# Interface changes in an antibody Fv against a Shewanella SpoIIAA family protein

The starting design was an antibody Fv that lay across the strands and adjoining loops of its target, a SpoIIAA family protein from Shewanella. All structures were computer-generated, and effects on binding were predicted from them rather than measured.

Target sequence: MVSFNQQGINCTVSGCLDQEAVRSLWNGRSSILDPDTAFLWLSEIEYCDSAGVAFLLELVSTFAAKGASLKLVSPSEQLKKFIILYDLNDFFIEEAK

Starting design: VH: EVQLVESGGGLVQPKGSLKLSCAASGFTFSSLGMNWVRQAPGKGLEWVARITVKDGGYVTYYADSVKDRFTISRDDSQSMLYLQMNNLKTEDTAMYYCVRTNFDYWGQGTSVTVSS VL: DIQMTQSPASLSASVGETVTITCRASGNIKSELAWFQQKQGKSPQLLVYNAGYLADGVPSRFSGSGSGTQYSLKINSLQPEDFGSYYCQHMYNYLFTFGGGTKLEIK

Predicted structure:
């Protein structure tokens, strides 16, 4: 089960963001995040597949289309491997080293 | 290209009123929440107020120091942010900044002086 | 409300030195903390968001760290343009409280 926990301008995603979760979320996707959300925190995602990544990028695109900048931050270790494999680093923000 | 330009500052007596404006350009203003932040001379930063977007119900938030005296509002059709300041006190003397939702862009500020 | 205690209030350092500024929150802010730089006579600029993520265009000599109630900003190999004031701010709720600031001066 995937969940979204809104806290101020931050929202934390937790659980499993997979094809089944995306299917159930798709029709309501414009209402999942408060419209004023600035940061989507990904460290609590236990599992994410290609449908889940596509869903996250769709949220970023939706915010960009309205002129907002939704930042995807702190991807989990499992998600980082997916990001590297498919060369998606430009869509996710890492800590400075 | 993002620009936030504050105006409306000036000298005002205690218990007076003043309305600050912020003209926004270079982004879709109606899609982003906005803040006011102030800085008293020689002092640090103090967040003052926030207003969300239309789709979120234009919800407003205020620091305790200004509650019931200040009103934040916006006009999305003109890309304008406002701060109505009533019952002004000398401690309200500061540079007032217009600031975007995630604090990534700040205007240059408008100066407010509350003095007898 | 969550209070932010920033230290030191002022700091003198030479170009090339490494400095660390700290911020303590009165309650757990779950890494929802930002750092700002303000040069004399200028508006503040965002350096770090969510404790450790650099804003666009910020040099990698800046780094943020911390969790819970304790946070730090580290500036490696100070450059002349780094002198000024630094502020932390929590973003944990809609009240966005700032720390008291740290003035970084050239020695």
């Amino acid at each position: 089960m995937v969940s979204f926990n809104q806290q101020g301008i931050n929202c934390t995603v937790s659980g499993c963001l997979d094809q089944e979760a995306v299917r159930s979320l798709w029709n309501g996707r414009s209402s999942i995040l408060d419209p004023d959300t600035a940061f989507l925190w990904l460290s609590e995602i236990e599992y994410c597949d290609s449908a889940g990544v596509a869903f996250l990028l769709e949220l970023v695109s939706t915010f960009a289309a309205k002129g907002a900048s939704l930042k995807l931050v702190s991807p989990s270790e499992q998600l980082k491997k997916f990001i590297i494999l498919y060369d998606l680093n430009d869509f996710f923000i890492e800590e400075a080293k | 290209e993002v620009q936030l330009v504050e105006s409306g500052g000036g000298l005002v007596q205690p218990k007076g009123s003043l309305k600050l404006s912020c003209a926004a350009s270079g982004f879709t203003f109606s899609s982003l929440g906005m803040n006011w932040v102030r800085q008293a001379p020689g002092k640090g930063l103090e967040w003052v107020a926030r207003i969300t977007v239309k789709d979120g119900g234009y919800v407003t938030y205020y620091a305790d120091s200004v509650k019931d005296r200040f009103t934040i509002s916006r006009d999305d059709s003109q890309s304008m942010l406002y701060l109505q300041m009533n019952n002004l006190k000398t401690e309200d003397t500061a540079m007032y900044y217009c600031v975007r939702t995630n604090f990534d862009y700040w205007g240059q500020g408008t100066s407010v002086t509350v003095s007898s | 409300d969550i209070q932010m205690t920033q230290s030191p209030a002022s700091l003198s350092a030479s170009v090339g030195e490494t400095v660390t500024i700290t911020c303590r929150a009165s309650g757990n802010i779950k890494s929802e903390l930002a750092w700002f730089q303000q040069k004399q006579g200028k508006s503040p600029q965002l350096l770090v968001y969510n404790a450790g993520y650099l804003a666009d265009g910020v040099p990698s000599r800046f780094s943020g760290s911390g969790s819970g109630t304790q946070y730090s900003l580290k500036i490696n190999s100070l450059q002349p343009e780094d002198f000024g004031s630094y502020y932390c701010q929590h973003m944990y709720n809609y009240l966005f409280t700032f720390g008291g600031g740290t003035k970084l001066e050239i020695k």

Numbering is sequential along each chain. Binder residues are labelled heavy or light, and unlabelled residues belong to the target.

Heavy CDR-H1 rested against target K66 and A68, while heavy R50 formed a salt bridge with D36. Light CDR-L2 covered the strand residues F39, W41 and V73 and extended toward the target's C-terminus. Light E32 met N10, and CDR-L3 lay along Q7 to I9. Each variant was built on, and compared with, the best design so far, called the template.

## Heavy S31 to H and L32 to S

Introducing S to H at heavy position 31 and L to S at heavy position 32 was predicted to weaken binding. In CDR-H1, the serine had hydrogen-bonded to the backbone of target K66, and the leucine had rested on A68. The variant could not be placed reliably, so the effects of a bulkier ring and a smaller, polar neighbour remained unresolved.

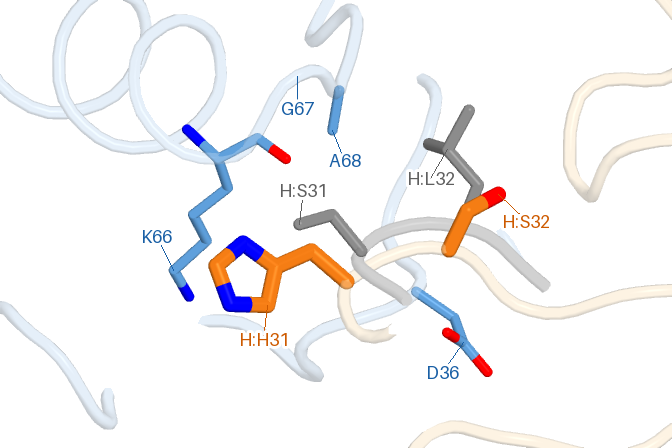
Heavy S31 to H and L32 to S near target K66 and A68, with old side chains gray, new ones orange and target residues blue. In every panel, a dashed line is a polar contact in that particular model; the text goes by what most predictions agree on, which may be fewer bonds.

## Heavy G56 to V and light Y53 to W

G to V at heavy position 56, with Y to W at light position 53, seemed to diminish predicted affinity. The CDR-H2 glycine had only grazed target P35, whereas the CDR-L2 tyrosine had lain against W41, V73 and I93 to E95 and hydrogen-bonded to S74. Tryptophan lacks the tyrosine hydroxyl, but no dependable pose emerged and either change could have been responsible.

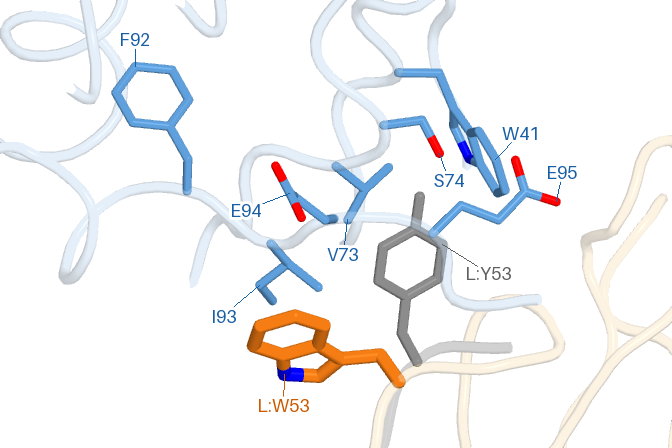
Light Y53 to W beside target W41, V73, S74 and I93.

## Light G52 to S, Y53 to V and L54 to A

When G to S, Y to V and L to A were applied at light positions 52, 53 and 54, binding was expected to weaken. The glycine and leucine had held target A96 through a backbone hydrogen bond and packing, respectively. Shortening the larger side chains may have stripped surface from CDR-L2, although the new arrangement was uncertain.

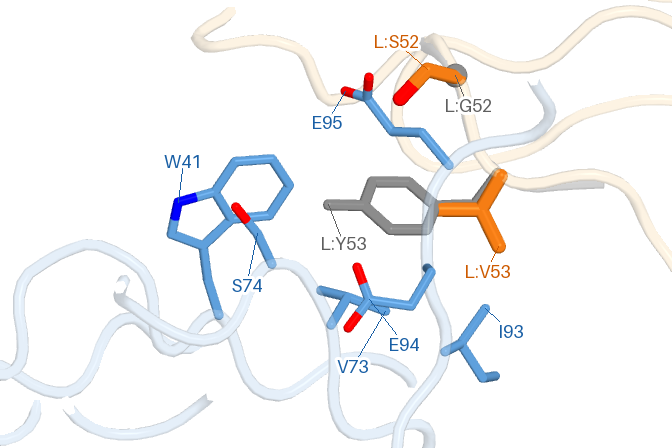
Light Y53 to V and G52 to S, overlaid on the template pose near target W41, S74 and E95.

## Light Y53 to T

Carrying Y to T at light position 53 alone, the Fv was predicted to bind more weakly than the template. Its position on the target was unresolved. Threonine keeps a hydroxyl but lacks the ring's reach, which suggested that the starting interface relied on the tyrosine's span from W41 to E95.

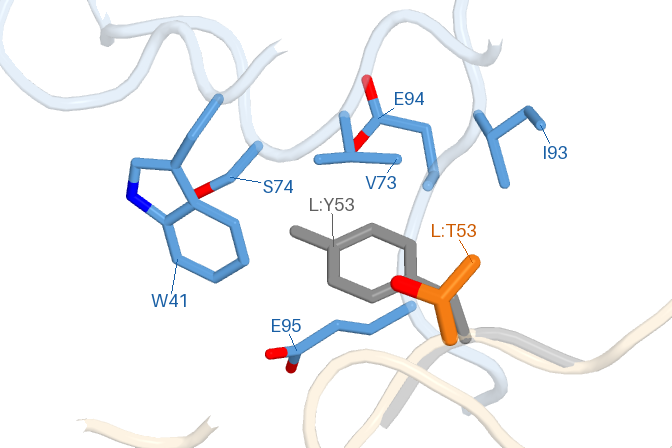
Light Y53 to T, overlaid on the template pose near target W41, S74 and I93.

## Light G52 to R

For the variant with G to R at light position 52, expected binding was weaker than the template's. Glycine had made a backbone hydrogen bond with target A96. Arginine might have paired with nearby E95, but no trustworthy pose supported that possibility.

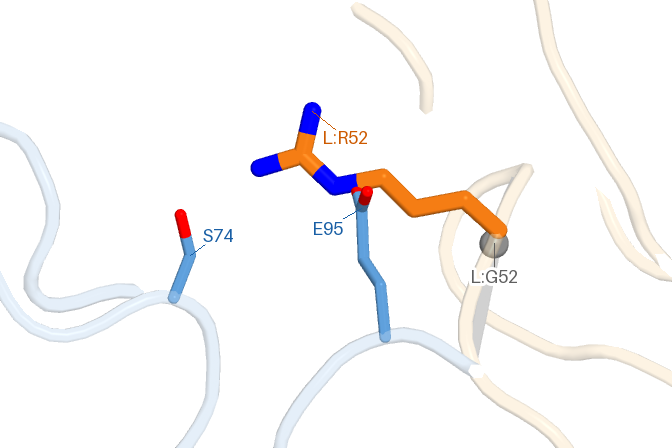
Light G52 to R, overlaid on the template pose near target S74 and E95.

## Light G52 to N

Introducing G to N at light position 52 was also predicted to weaken binding, and the complex was again poorly defined. Since a modest neutral side chain and a long charged one both fared badly, the loop may have needed glycine's small size or backbone freedom.

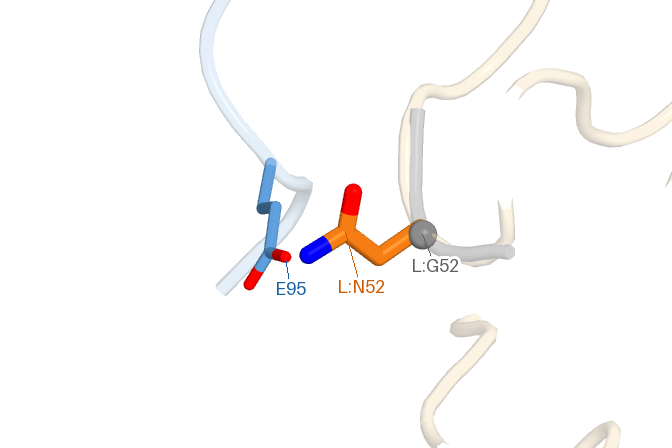
Light G52 to N, overlaid on the template pose near target E95.

## Heavy S31 to H

S to H at heavy position 31, on its own, seemed to diminish modelled affinity. Histidine was thus unfavorable even with heavy L32 retained. Its ring may have fitted poorly where serine approached the target K66 backbone, though its contacts could not be established.

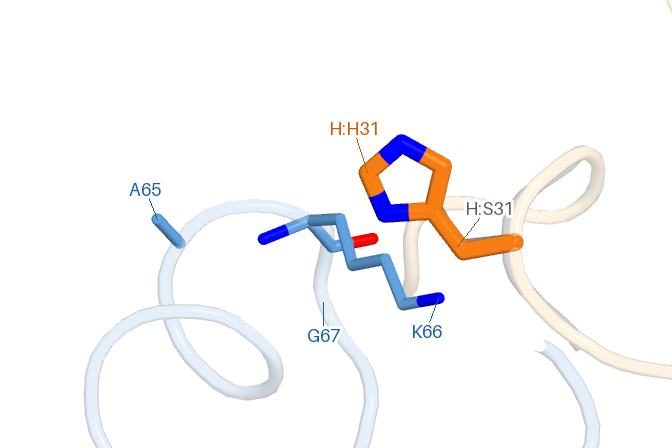
Heavy S31 to H, overlaid on the template pose near target A65, K66 and G67.

## Heavy T28 to E and S31 to D

When T to E at heavy position 28 and S to D at heavy position 31 were applied, predicted binding weakened. Both original residues had touched target K66. Acidic replacements could in principle attract that lysine, but the variant had no well-defined pose, and the cost of desolvating carboxylates may have outweighed any attraction.

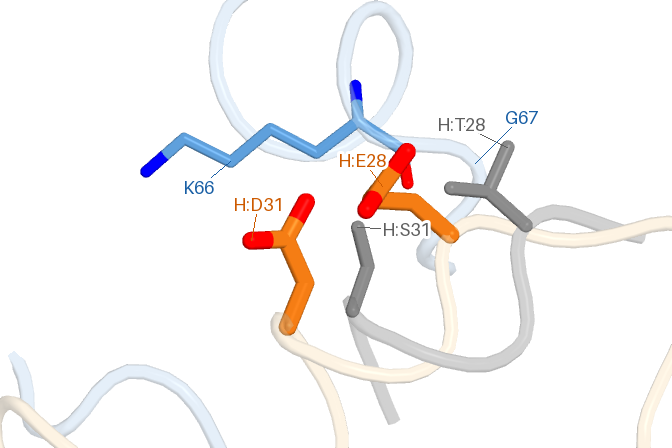
Heavy S31 to D and T28 to E beside target K66 and G67.

## Light N50 to V and Y92 to H

Carrying N to V at light position 50 and Y to H at light position 92, the Fv was predicted to be a far stronger binder than the template. In CDR-L2, valine gave up asparagine's hydrogen bond to target N10, kept F39 and W41, and reached V73. In CDR-L3, histidine stayed against Q7 without the earlier backbone hydrogen bond.

Elsewhere, light E32 gained contact with W41 and light S31 bonded to E95, while light G52 and light Y53 lost their bonds to the target backbone. A nonpolar valine plausibly suited the hydrophobic strand surface, but neither change was tested alone. This variant replaced the starting design as the template.

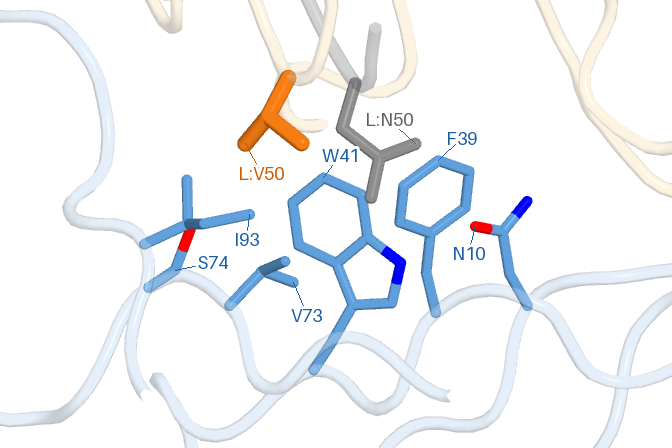
Light N50 to V among target N10, F39, W41 and V73.

## Light E32 to Q

For the variant with E to Q at light position 32, binding was expected to be stronger than the template's. The CDR-L1 glutamate had by now been resting against target N10 and W41 without a hydrogen bond. Glutamine preserved that packing and bonded to N10, probably because its similarly sized, neutral amide can donate as well as accept. The change was carried forward.

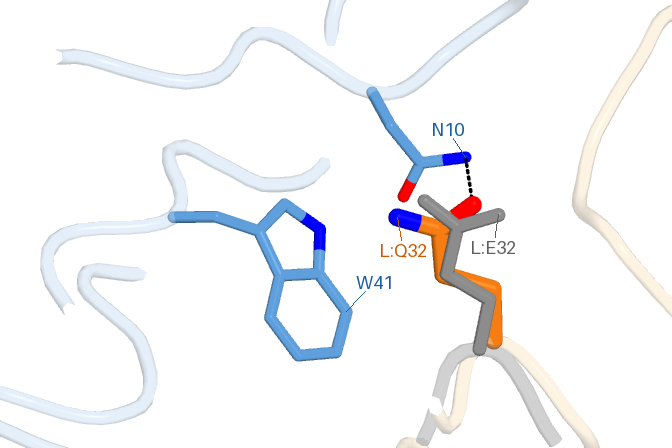
Light E32 to Q beside target N10 and W41.

## Heavy N102 to G, light Q32 to K and light V50 to N

Introducing N to G at heavy position 102, Q to K at light position 32 and V to N at light position 50 was predicted to weaken binding greatly. Together, the replaced residues had covered target N10, F39, W41 and V73. No reliable complex emerged. Removing a side chain while adding charge and polarity probably suited this largely hydrophobic patch poorly, though the effects could not be separated.

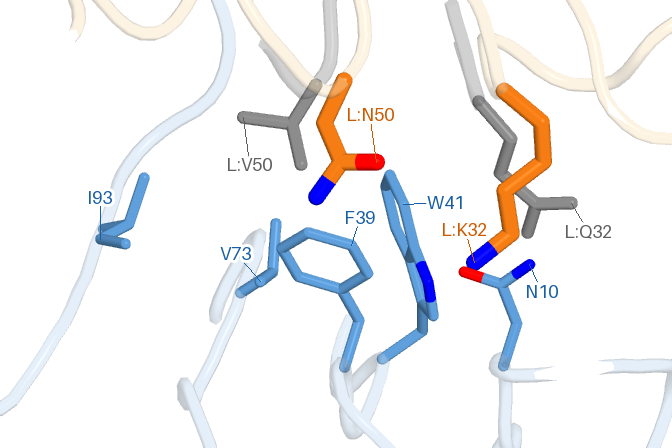
Light Q32 to K and V50 to N, overlaid on the template pose near target N10, F39 and W41.

## Heavy R50 to V, light S31 to W and light Y94 to N

R to V at heavy position 50, S to W at light position 31 and Y to N at light position 94 seemed to diminish computed affinity sharply. The arginine had formed the salt bridge to target D36, and the tyrosine had hydrogen-bonded to the same aspartate while covering G8 and I9. D36 may have lost important partners, or tryptophan may have crowded W41, where serine had rested. The pose was too uncertain to distinguish these explanations.

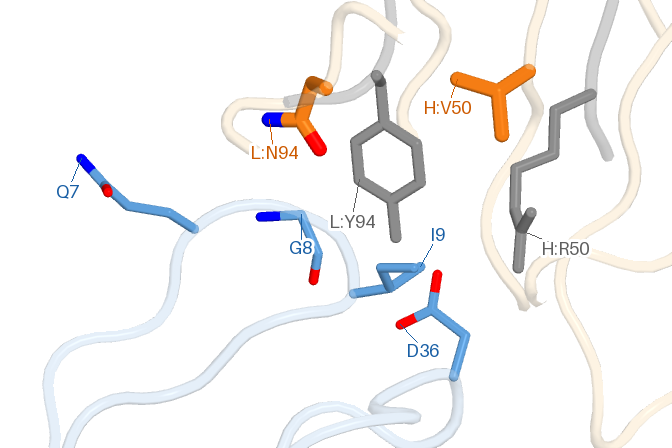
Light Y94 to N and heavy R50 to V near target G8, I9 and D36.

## Heavy T101 to Q, heavy N102 to Y and light Y53 to T

When T to Q at heavy position 101, N to Y at heavy position 102 and Y to T at light position 53 were applied, predicted binding strengthened. In CDR-H3, threonine had scarcely reached target D36, whereas the longer glutamine hydrogen-bonded to the S69 backbone. The new tyrosine extended asparagine's contact with F39 to A38 and K71, as might be expected of a broad ring.

Light Y53 had by this stage packed only against I93, which its replacement merely brushed. This reduced role may explain why a change that was unfavorable earlier could now be accommodated, with CDR-H3 perhaps compensating. All three changes entered the template, although their individual contributions were unknown.

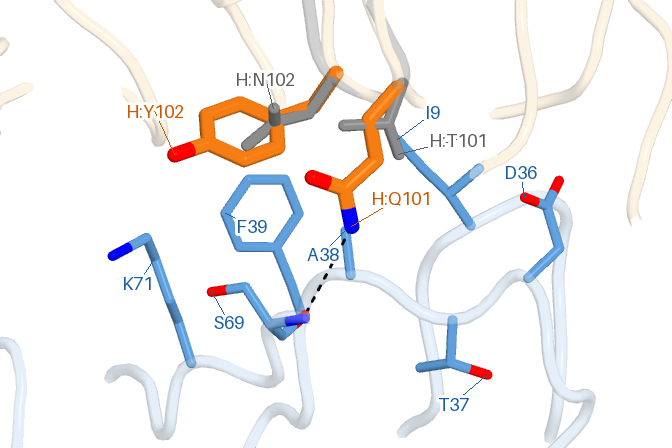
Heavy N102 to Y and T101 to Q near target A38, F39, S69 and K71.

## Heavy L32 to M

Carrying L to M at heavy position 32, the Fv was predicted to bind much as the template did. Methionine lay against target A68 just as leucine had, consistent with an exchange between similarly sized nonpolar side chains. The template kept leucine.

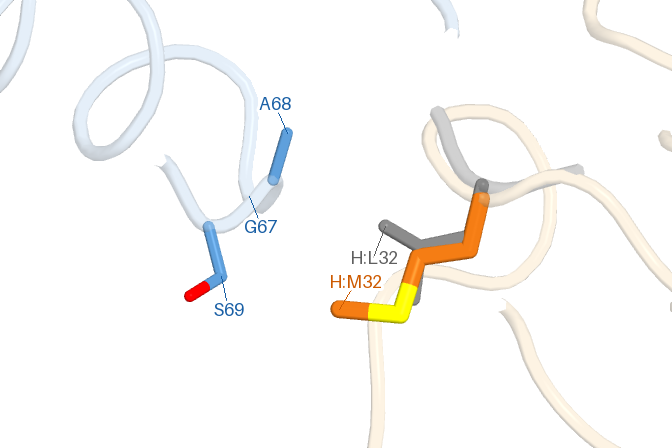
Heavy L32 to M beside target G67, A68 and S69.

## Light N93 to A

For the variant with N to A at light position 93, expected binding was on par with the template's. The CDR-L3 asparagine had only skimmed target Q7 and G8, and alanine made no lasting contact. There was apparently little to lose, and the change was not adopted.

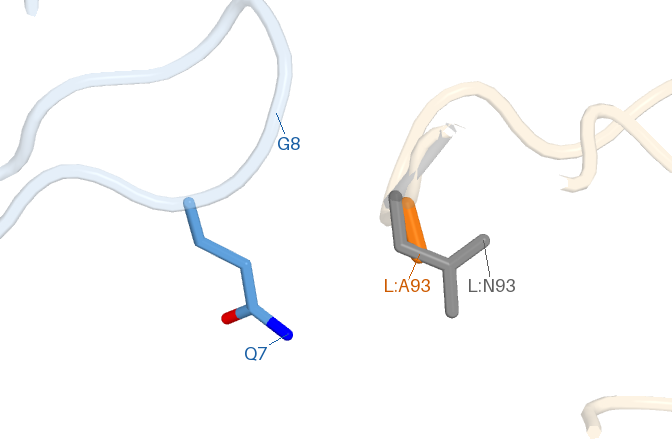
Light N93 to A beside target Q7 and G8.

## Heavy L32 to T

Introducing L to T at heavy position 32 left predicted binding about the same. Packing against target A68 disappeared at this position, as did the backbone hydrogen bond from heavy G33 to D36. The contacts did not explain this tolerance, and leucine was again retained.

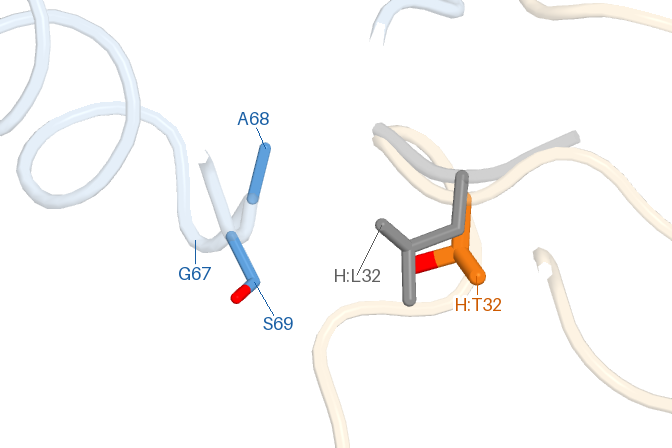
Heavy L32 to T beside target G67, A68 and S69.

## Heavy T52 to S and V53 to T

T to S at heavy position 52, with V to T at heavy position 53, seemed to leave modelled affinity intact. Serine maintained the contact with target D36, and its neighbour shifted from P35 to D36. These small CDR-H2 residues apparently covered the loop comparably well, and the template was unchanged.

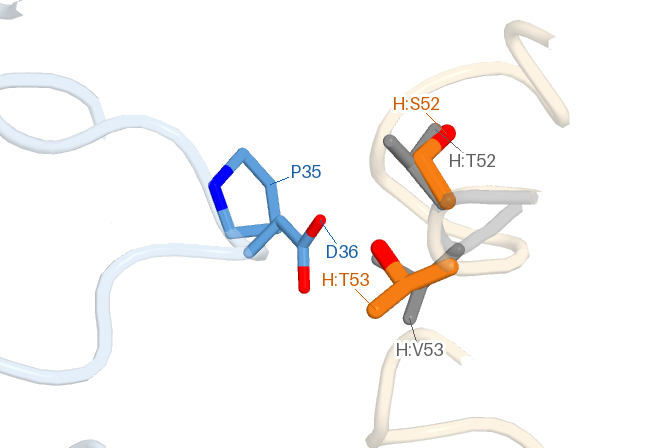
Heavy V53 to T and T52 to S beside target P35 and D36.

## Light Y49 to P

When Y to P was applied at light position 49, binding was expected to weaken. This framework tyrosine had lain against target F39 and K71, whereas proline hardly reached F39. Heavy Y102 also lost K71 and light V50 lost V73, although light S31 gained a hydrogen bond to E95. The ring may have supported its neighbours, or proline may have distorted the backbone leading into CDR-L2. The change was not kept.

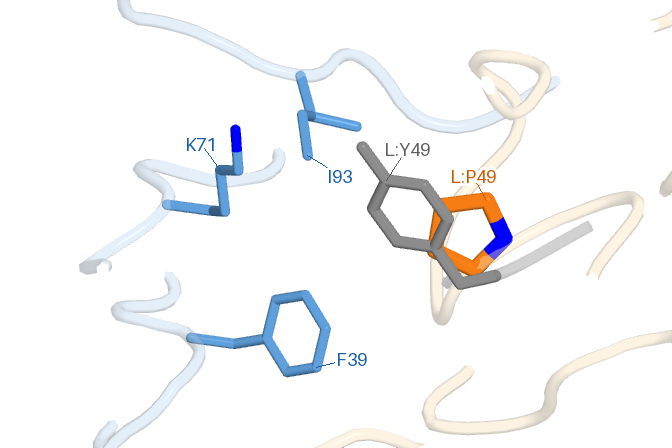
Light Y49 to P near target F39, K71 and I93.

## The final design

The best design combined heavy Q101 and Y102 with light Q32, V50, T53 and H92. It was predicted to bind far more strongly than the starting design, and its interface was modelled with confidence.

Final design: VH: EVQLVESGGGLVQPKGSLKLSCAASGFTFSSLGMNWVRQAPGKGLEWVARITVKDGGYVTYYADSVKDRFTISRDDSQSMLYLQMNNLKTEDTAMYYCVRQYFDYWGQGTSVTVSS VL: DIQMTQSPASLSASVGETVTITCRASGNIKSQLAWFQQKQGKSPQLLVYVAGTLADGVPSRFSGSGSGTQYSLKINSLQPEDFGSYYCQHMHNYLFTFGGGTKLEIK

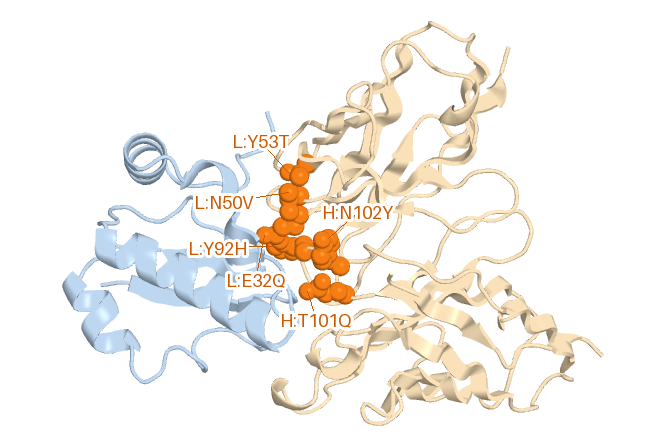
The final complex, with the target pale blue, the binder pale orange and side chains that differ from the start as orange spheres.

## What the predictions favored

On the target's strands, the predictions favored nonpolar and aromatic coverage: compact light V50 against F39, W41 and V73, and the rings of light Y49 and heavy Y102 against F39 and K71. Neutral amides suited the margins, with light Q32 bonding to N10 and heavy Q101 to the S69 backbone. Of these positions, only light 32 and 49 were tested singly.

On the target's loops, the favored design retained positively charged heavy R50 and hydrogen-bonding light Y94 at D36, with hydrophobic light M91 and F96 against I9. Heavy positions 32, 52 and 53 and light position 93 tolerated modest changes.

The predictions disfavored proline at light 49 and combinations that removed the partners of D36 or brought charge and polarity to the strand patch. At least in the starting interface, they also argued against histidine or paired acidic residues near K66, replacing light G52, and shortening light Y53 while it still carried a broad contact.